# Fitting a minibinder to a Catovirus hydrolase-fold protein

The target is a Catovirus protein, or one domain of it, annotated with an alpha/beta hydrolase fold and a serine hydrolase FSH domain. The site consists mostly of loops, and the binder is a 63-residue, three-helix miniprotein.

Target sequence: MKILCIHGFRSSGDILCKSLDSLQKKLKKDNIYFDCITSPTHYIKTNDETSDFQDNKYYQWWSTSRENLFYERTYDSIYESIEYIYNMYQNDNYDGILGYSQGSVLTQIILYLQEHSNLFEQKYHKFKFNFKFGILACTFNITDNVLKDIYSHKLSVPILNIYGSNDELVPFEISKSFSDKCINIMNFEHRGKHYVPTTLDMKNILISFVQKVKGATEKIENIKI

Starting binder: MNAEEAKEILEKIAKSSKNKSEFAKEMRELFDEVLKDPDTGITDEEIDDIFSDAIEFLTEIPD

Predicted starting complex, target first:
């Protein structure tokens, strides 16, 4: 089982996968693998004279733009980021997707596009994802003026929603609230901060989640009255 | 407090904060007030909008 992993703001695939190393080792016998992808878009400090290409080791998937604080919010680079991920997705066989922080919001968008493509502009309809499950870590809700309307519908794909009760960046209540948009949800609240936990509890929850996903698939295949 | 007042308080916190840790502490206190007071009338959508403002400010504040 292979999971495509989407890093957060000012990060990279290598940084995310390094943070998952001890969890990956705990999963060695369970045939579960993390494959982390790096955004093509560099992080650039906008208010620093040295914010040029010399600090090229950090990346981002999307950024917010708007005229002022009271104006409608737009997520820049969403289409390009989805296109890049789709091209990588087509070159391998992924069972699931994992998103961390900013990457979890992009993962929400991808899973909504998979299930409810009619809610998206025509240009997105060529991206045909078929993930069997999603994992969100430290997620928050979409506030792009156009994309937020996808929340008129719920996700039916199995979701594991992970958040820390001591998260100083994303209040756990925000991450927890996404569960109301899911029909098939498993929550994991840990006592830590803004990270994907790599503890034994995390391993056990992930294995339990994957087993439930497989069990649901077997029921569909074995529908007998 | 309403959603506009909460956003204005958050902006003041961002302007006065010297680092991300100081901002995060003040942000948590604001969210505790907003989430615990049912009489604010602040909707879930407005909470998400206020939080999105906080993330935008956080990206501009020094570590």
């Amino acid at each position: 089982m292979k999971i495509l992993c989407i890093h957060g703001f000012r990060s990279s695939g290598d940084i995310l996968c390094k943070s998952l190393d001890s969890l990956q080792k705990k999963l060695k016998k369970d045939n579960i693998y993390f494959d982390c992808i790096t955004s093509p878009t560099h992080y650039i400090k906008t208010n620093d004279e040295t914010s040029d290409f010399q600090d090229n080791k950090y990346y981002q998937w999307w950024s917010t733009s708007r005229e002022n604080l009271f104006y409608e919010r737009t997520y820049d680079s969403i289409y390009e980021s989805i296109e890049y991920i789709y091209n990588m997705y087509q070159n391998d066989n992924y069972d699931g997707i994992l998103g961390y922080s900013q990457g979890s919001v992009l993962t929400q968008i991808i899973l909504y596009l998979q299930e409810h493509s009619n809610l998206f502009e025509q240009k997105y309809h060529k991206f045909k994802f078929n993930f069997k499950f999603g994992i969100l870590a430290c997620t928050f809700n979409i506030t792009d003026n156009v994309l937020k309307d996808i929340y008129s519908h719920k996700l039916s794909v199995p979701i594991l929603n992970i958040y820390g009760s001591n998260d100083e960046l994303v209040p756990f209540e925000i991450s927890k609230s996404f569960s109301d948009k899911c029909i098939n949800i498993m929550n994991f609240e840990h006592r830590g901060k803004h990270y994907v936990p790599t503890t034994l509890d995390m391993k056990n929850i992930l294995i339990s989640f994957v087993q439930k996903v497989k069990g649901a698939t077997e029921k569909i295949e074995n529908i007998k009255i | 407090m309403n959603a506009e007042e909460a956003k204005e308080i958050l902006e003041k916190i961002a302007k006065s904060s010297k680092n991300k840790s100081e901002f995060a502490k003040e942000m948590r206190e604001l969210f505790d007030e907003v989430l615990k007071d049912p009489d604010t009338g602040i909707t879930d959508e407005e909470i998400d909008d206020i939080f999105s403002d906080a993330i935008e400010f956080l990206t501009e504040i020094p570590d």

Initially, binder helix 1 meets target Leu69, helix 2 lies along target Glu168 to Glu173, and helix 3 runs past target Arg73, Phe140 and Phe9. Every structure and every effect on binding described here comes from computation, not experiment.

## Design 1

Problem: How does E11T + F57Y + P62E compare with the starting binder?

Solution: Predicted affinity increases, and this becomes the working design. In the binder's tail, Pro62 has no lasting partner, whereas Glu62 forms a salt bridge with target Arg10 and hydrogen bonds with target Tyr43 and Thr46. Binder Tyr57 adds target Phe70 to its Leu69 contact, while binder Thr11 only grazes both. The tail's new bonds plausibly help, but the binder also shifts, and no swap is isolated.

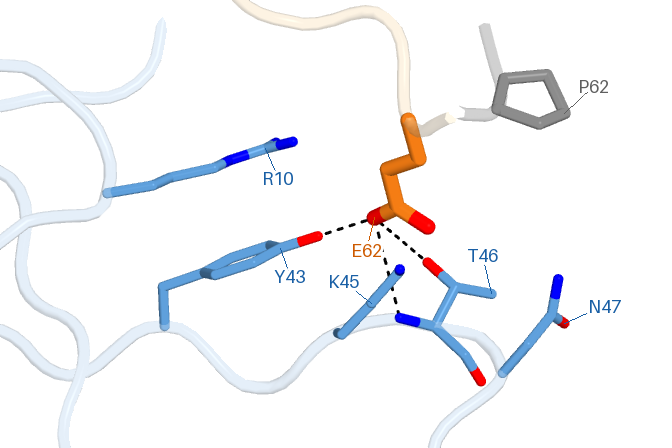
P62E, with the old side chain gray, the new one orange, and target Arg10, Tyr43 and Thr46 blue. The close-ups each come from a single predicted structure, whose polar contacts are dashed; the text counts only contacts that most of the models share.

## Design 2

Problem: What does D53A + E62D do to the working design?

Solution: The pair is predicted to be harmless but is not kept. Binder Ala53 gives up salt bridges to target Arg66 and Arg73, and the shorter binder Asp62 trades target Arg10 and Thr46 for Lys45 and Arg66. A new bridge from binder Glu56 to target Arg73 may compensate.

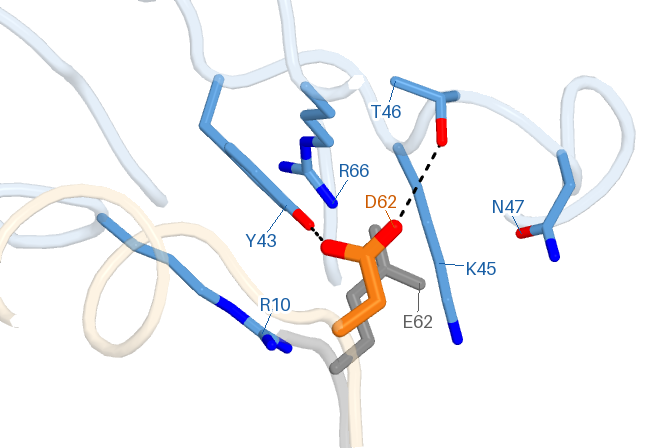
E62D with target Arg10, Tyr43, Lys45 and Arg66.

## Design 3

Problem: How does S52E + D53F + E62R fare?

Solution: It is computed to be strongly unfavorable. Binder Glu52 reaches target Tyr75 and Thr143 but loses serine's hydrogen bond to the target Asn141 backbone. Binder Phe53 forfeits two salt bridges, binder Arg62 loses all of glutamate's partners, and the binder moves. Repulsion from target Arg10 may contribute.

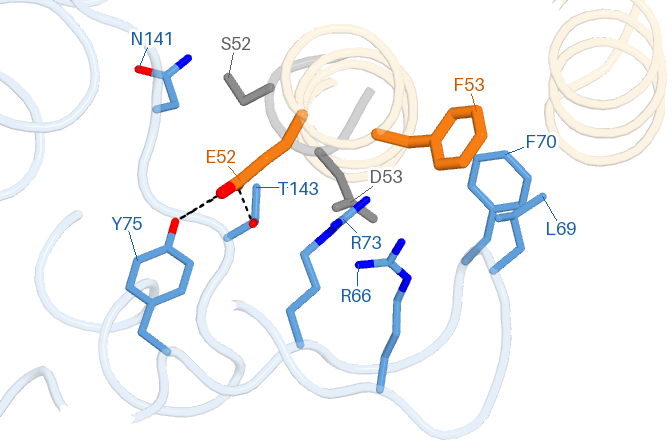
S52E + D53F with target Leu69, Arg73, Tyr75 and Thr143.

## Design 4

Problem: What follows from L10K + E60Q?

Solution: Predicted affinity decreases. Binder Lys10 loses leucine's packing against target Phe70. Binder Gln60 bonds to the target Thr64 backbone but, being neutral, loses the salt bridge to target Arg66. Either loss could matter.

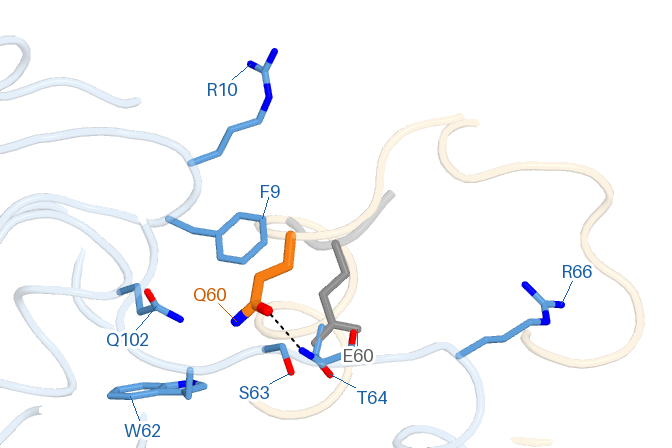
E60Q with target Phe9, Thr64 and Arg66.

## Design 5

Problem: What is the effect of F51Y + S52Q + D53Y?

Solution: These swaps are predicted to be very harmful. Binder Tyr51 rests against target Ile174, and binder Tyr53 spreads across target Phe70, Tyr71 and Arg73. However, binder Gln52 lacks the bond to target Asn141, and helix 2 loses contacts with target Pro171 and Glu173. The added bulk may unseat the binder.

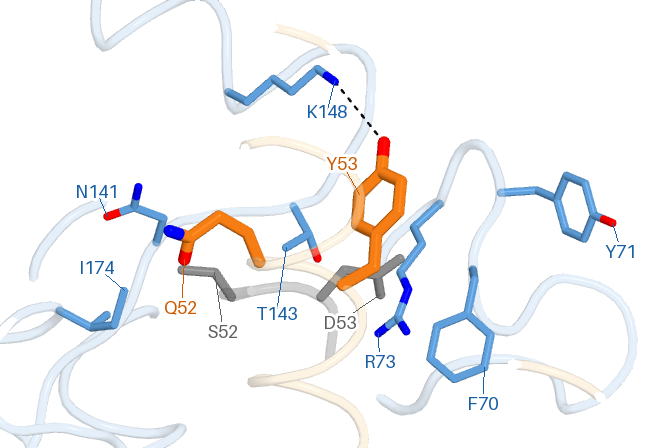
S52Q + D53Y with target Phe70, Arg73 and Asn141.

## Design 6

Problem: How does D53I + T59M compare?

Solution: The pair is computed to be favorable and joins the working design. Binder Ile53 exchanges aspartate's salt bridges for wider packing that adds target Leu69 and Thr143, while binder Glu56 picks up target Arg73. Binder Met59 settles against target Phe9 and Phe140, where threonine made little contact. Both swaps plausibly bury more nonpolar surface.

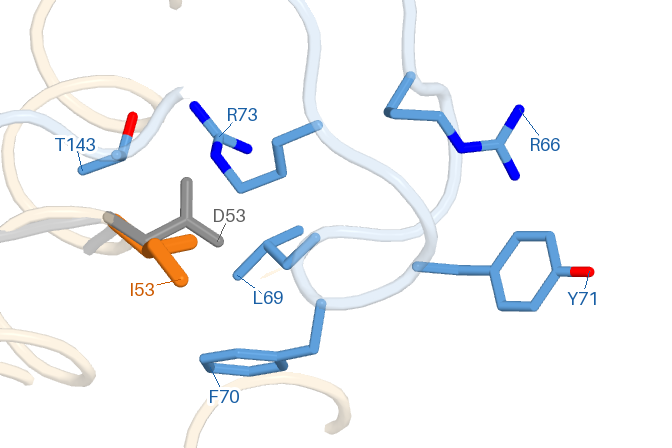
D53I with target Leu69, Phe70, Arg73 and Thr143.

## Design 7

Problem: What happens with A24Y + S52Y?

Solution: Predicted affinity decreases sharply. Binder Tyr24 bonds to the target Asp167 backbone. Binder Tyr52 leaves target Asn141 for Trp62, Thr64 and Tyr75, and the binder shifts, pulling its Phe31 off target Pro171 and Ile174. The new contacts seem to cost the overall fit.

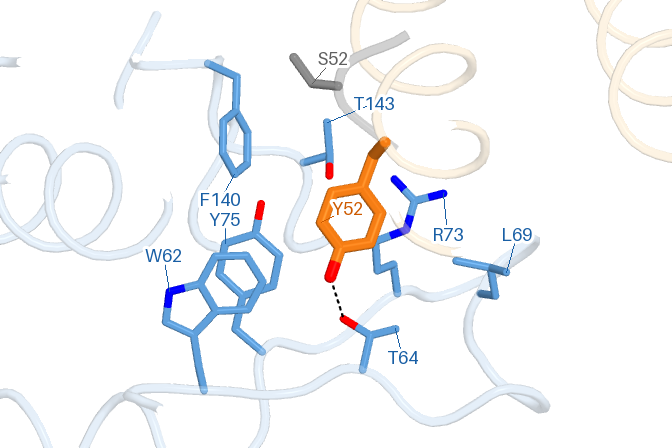
S52Y with target Trp62, Thr64, Tyr75 and Phe140.

## Design 8

Problem: What does T11W + E45S do?

Solution: Predicted affinity hardly moves, so the working design stands. Binder Trp11 gains contact with target Glu67 and Leu69, while binder Ser45 loses only a glancing touch on target Tyr151. The contacts do not explain why the extra packing brings no gain.

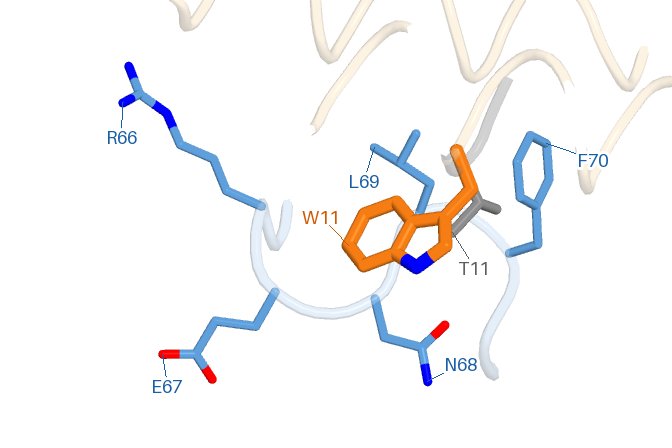
T11W with target Glu67, Leu69 and Phe70.

## Design 9

Problem: How does A14M + E56K fare?

Solution: It is predicted to be very harmful. Binder Met14 gains packing on target Leu69, but binder Lys56 loses glutamate's hydrogen bonds to target Trp62, Tyr75 and Thr143 and its bridge to Arg73. Lysine's positive tip cannot accept hydrogen bonds, so it probably suits this pocket poorly.

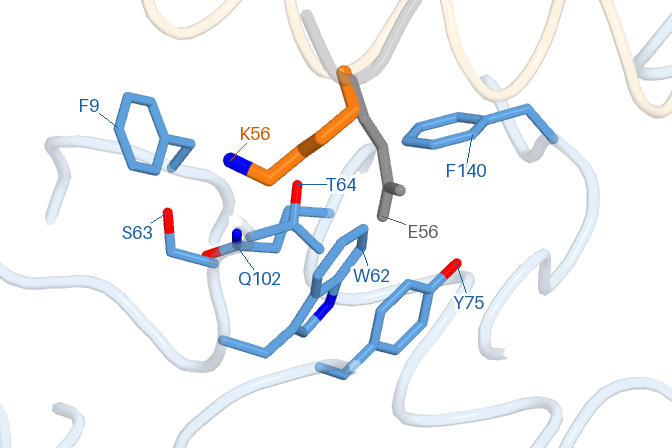
E56K with target Trp62, Ser63 and Tyr75.

## Design 10

Problem: What comes of N19G + M27R + E45D?

Solution: The set is computed to be neutral and is not adopted. Binder Arg27 keeps methionine's contact with target Pro171 and adds bonds to the target Glu168 and Leu169 backbones, perhaps merely replacing bonds to water. Binder positions 19 and 45 remain largely uninvolved.

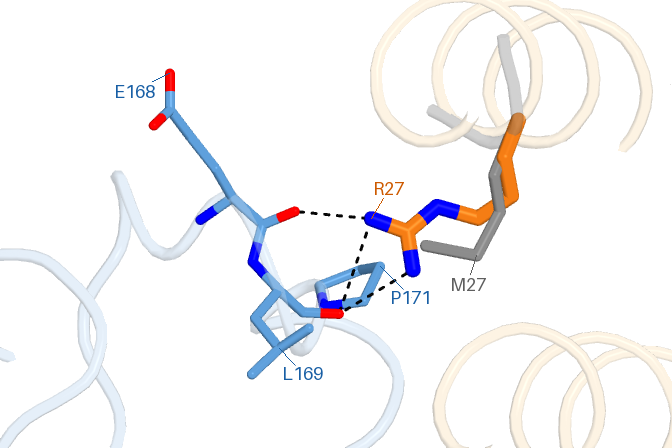
M27R with target Glu168, Leu169 and Pro171.

## Design 11

Problem: How does K20Y + S52V + I53Y compare?

Solution: Predicted affinity decreases steeply. Binder Tyr20 gains target Leu169, while binder Tyr53 loses target Leu69. Binder Val52 still packs but has no hydroxyl to bond with target Asn141, and binder Glu56 loses its bond to target Trp62. Even a modest side chain may disturb this polar network.

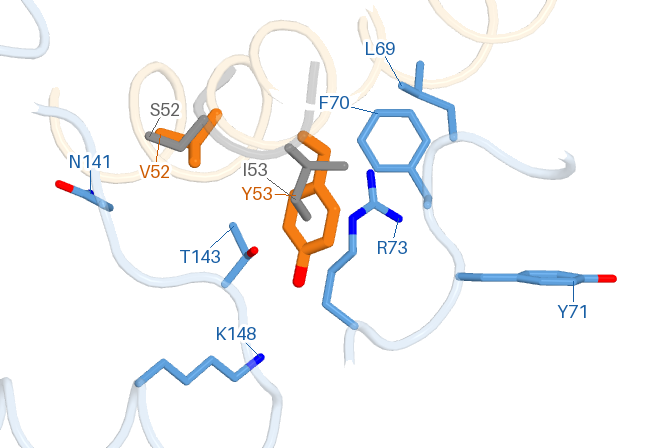
S52V + I53Y with target Phe70, Arg73, Asn141 and Thr143.

## Design 12

Problem: What is the effect of K7G + E56H?

Solution: The pair is computed to be unfavorable. Binder His56 retains hydrogen bonds to target Tyr75 and Thr143 but lacks the Trp62 bond and Arg73 bridge, suggesting that the charge matters. Binder Gly7 may share the blame, having shed lysine's packing on target Phe70.

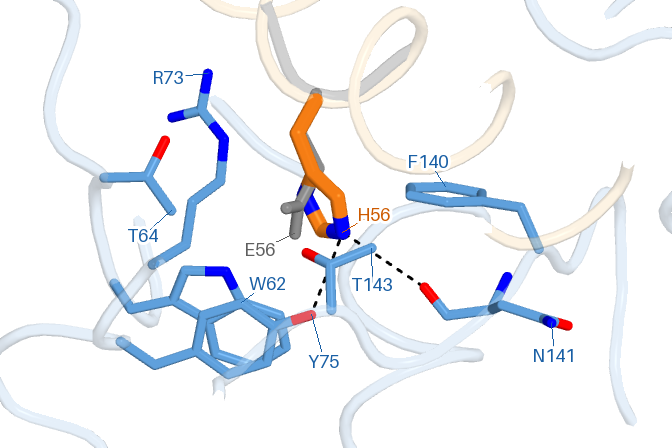
E56H with target Trp62, Arg73, Tyr75 and Thr143.

## Design 13

Problem: What happens with L35E + E60G?

Solution: The pair is predicted to be harmless, and the working design stays. Binder Glu35 lets go of target Glu173, and binder Gly60 trades target Phe9 and Thr64 for a backbone bond to Arg66. The old contacts appear dispensable or compensated.

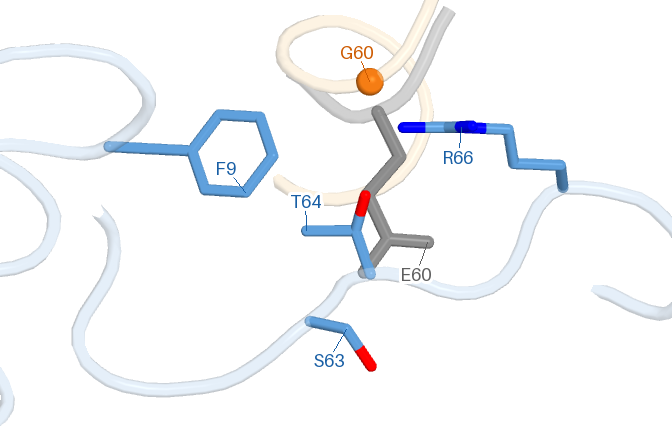
E60G with target Phe9, Thr64 and Arg66.

## Design 14

Problem: What does E56P + I61W do?

Solution: Predicted affinity decreases. Binder Pro56 touches target Trp62 and Phe140 but makes none of glutamate's polar bonds, and it may strain helix 3. Binder Trp61 finds no regular partner, where isoleucine only brushed target Arg10.

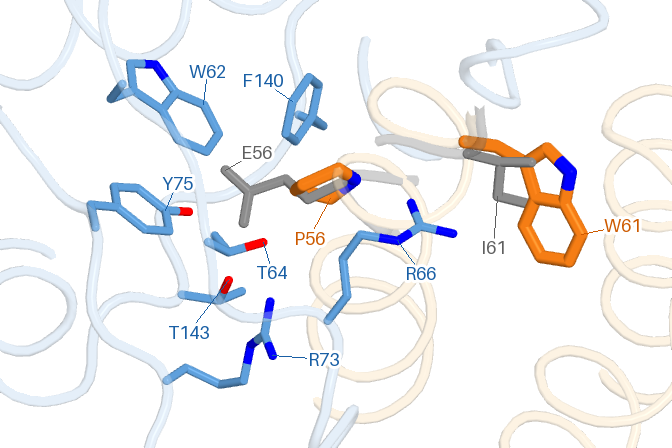
E56P + I61W with target Trp62, Arg73 and Phe140.

## Design 15

Problem: How does D48N + F51W fare?

Solution: It is computed to be neutral and is not kept. Binder Asn48 preserves the hydrogen bond to target Ser177, which apparently needs no charge. Binder Trp51 meets target Ile174 more fully, while binder Met27 leaves target Pro171.

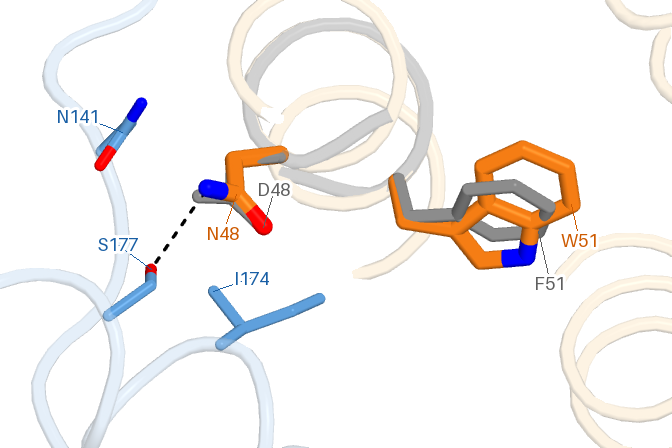
D48N + F51W with target Asn141, Ile174 and Ser177.

## What this target wants

The best design by predicted affinity is Design 6, carrying E11T + D53I + F57Y + T59M + P62E.

Final binder: MNAEEAKEILTKIAKSSKNKSEFAKEMRELFDEVLKDPDTGITDEEIDDIFSIAIEYLMEIED

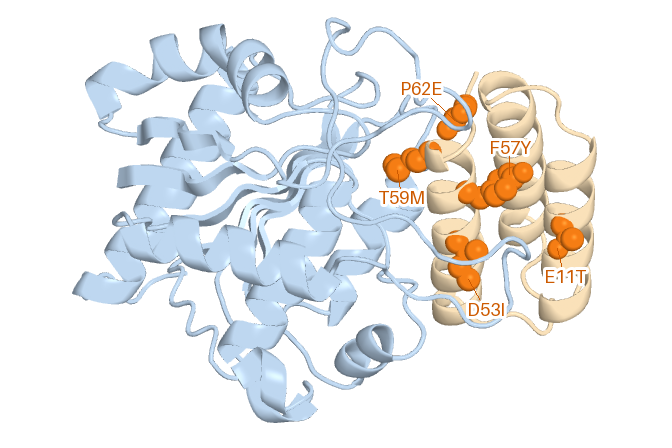
The final complex, with the target pale blue, the binder pale orange and side chains that differ from the start as orange spheres.

The predictions favor an interface carried by binder helix 3, though swaps always come in groups, so individual roles are inferred. At its polar center, they favor a small Ser52 bonding to the target Asn141 backbone and an acidic Glu56 engaging target Trp62, Arg73, Tyr75 and Thr143.

Around that center, they favor hydrophobic packing: binder Ile53 against target Leu69 and Phe70, binder Tyr57 and Leu10 on the same patch, binder Met59 against target Phe9 and Phe140, and the unvaried binder Phe31 against target Pro171 and Ile174. An acid at binder position 62 suits the loop around target Tyr43.

The predictions disfavor designs that enlarge binder Ser52, replace Glu56, put an aromatic ring at 53, or place a positive charge at 10 or 62. Binder positions 11, 27, 35, 45, 48 and 51 appear more tolerant, but added contacts there bring no clear predicted gain.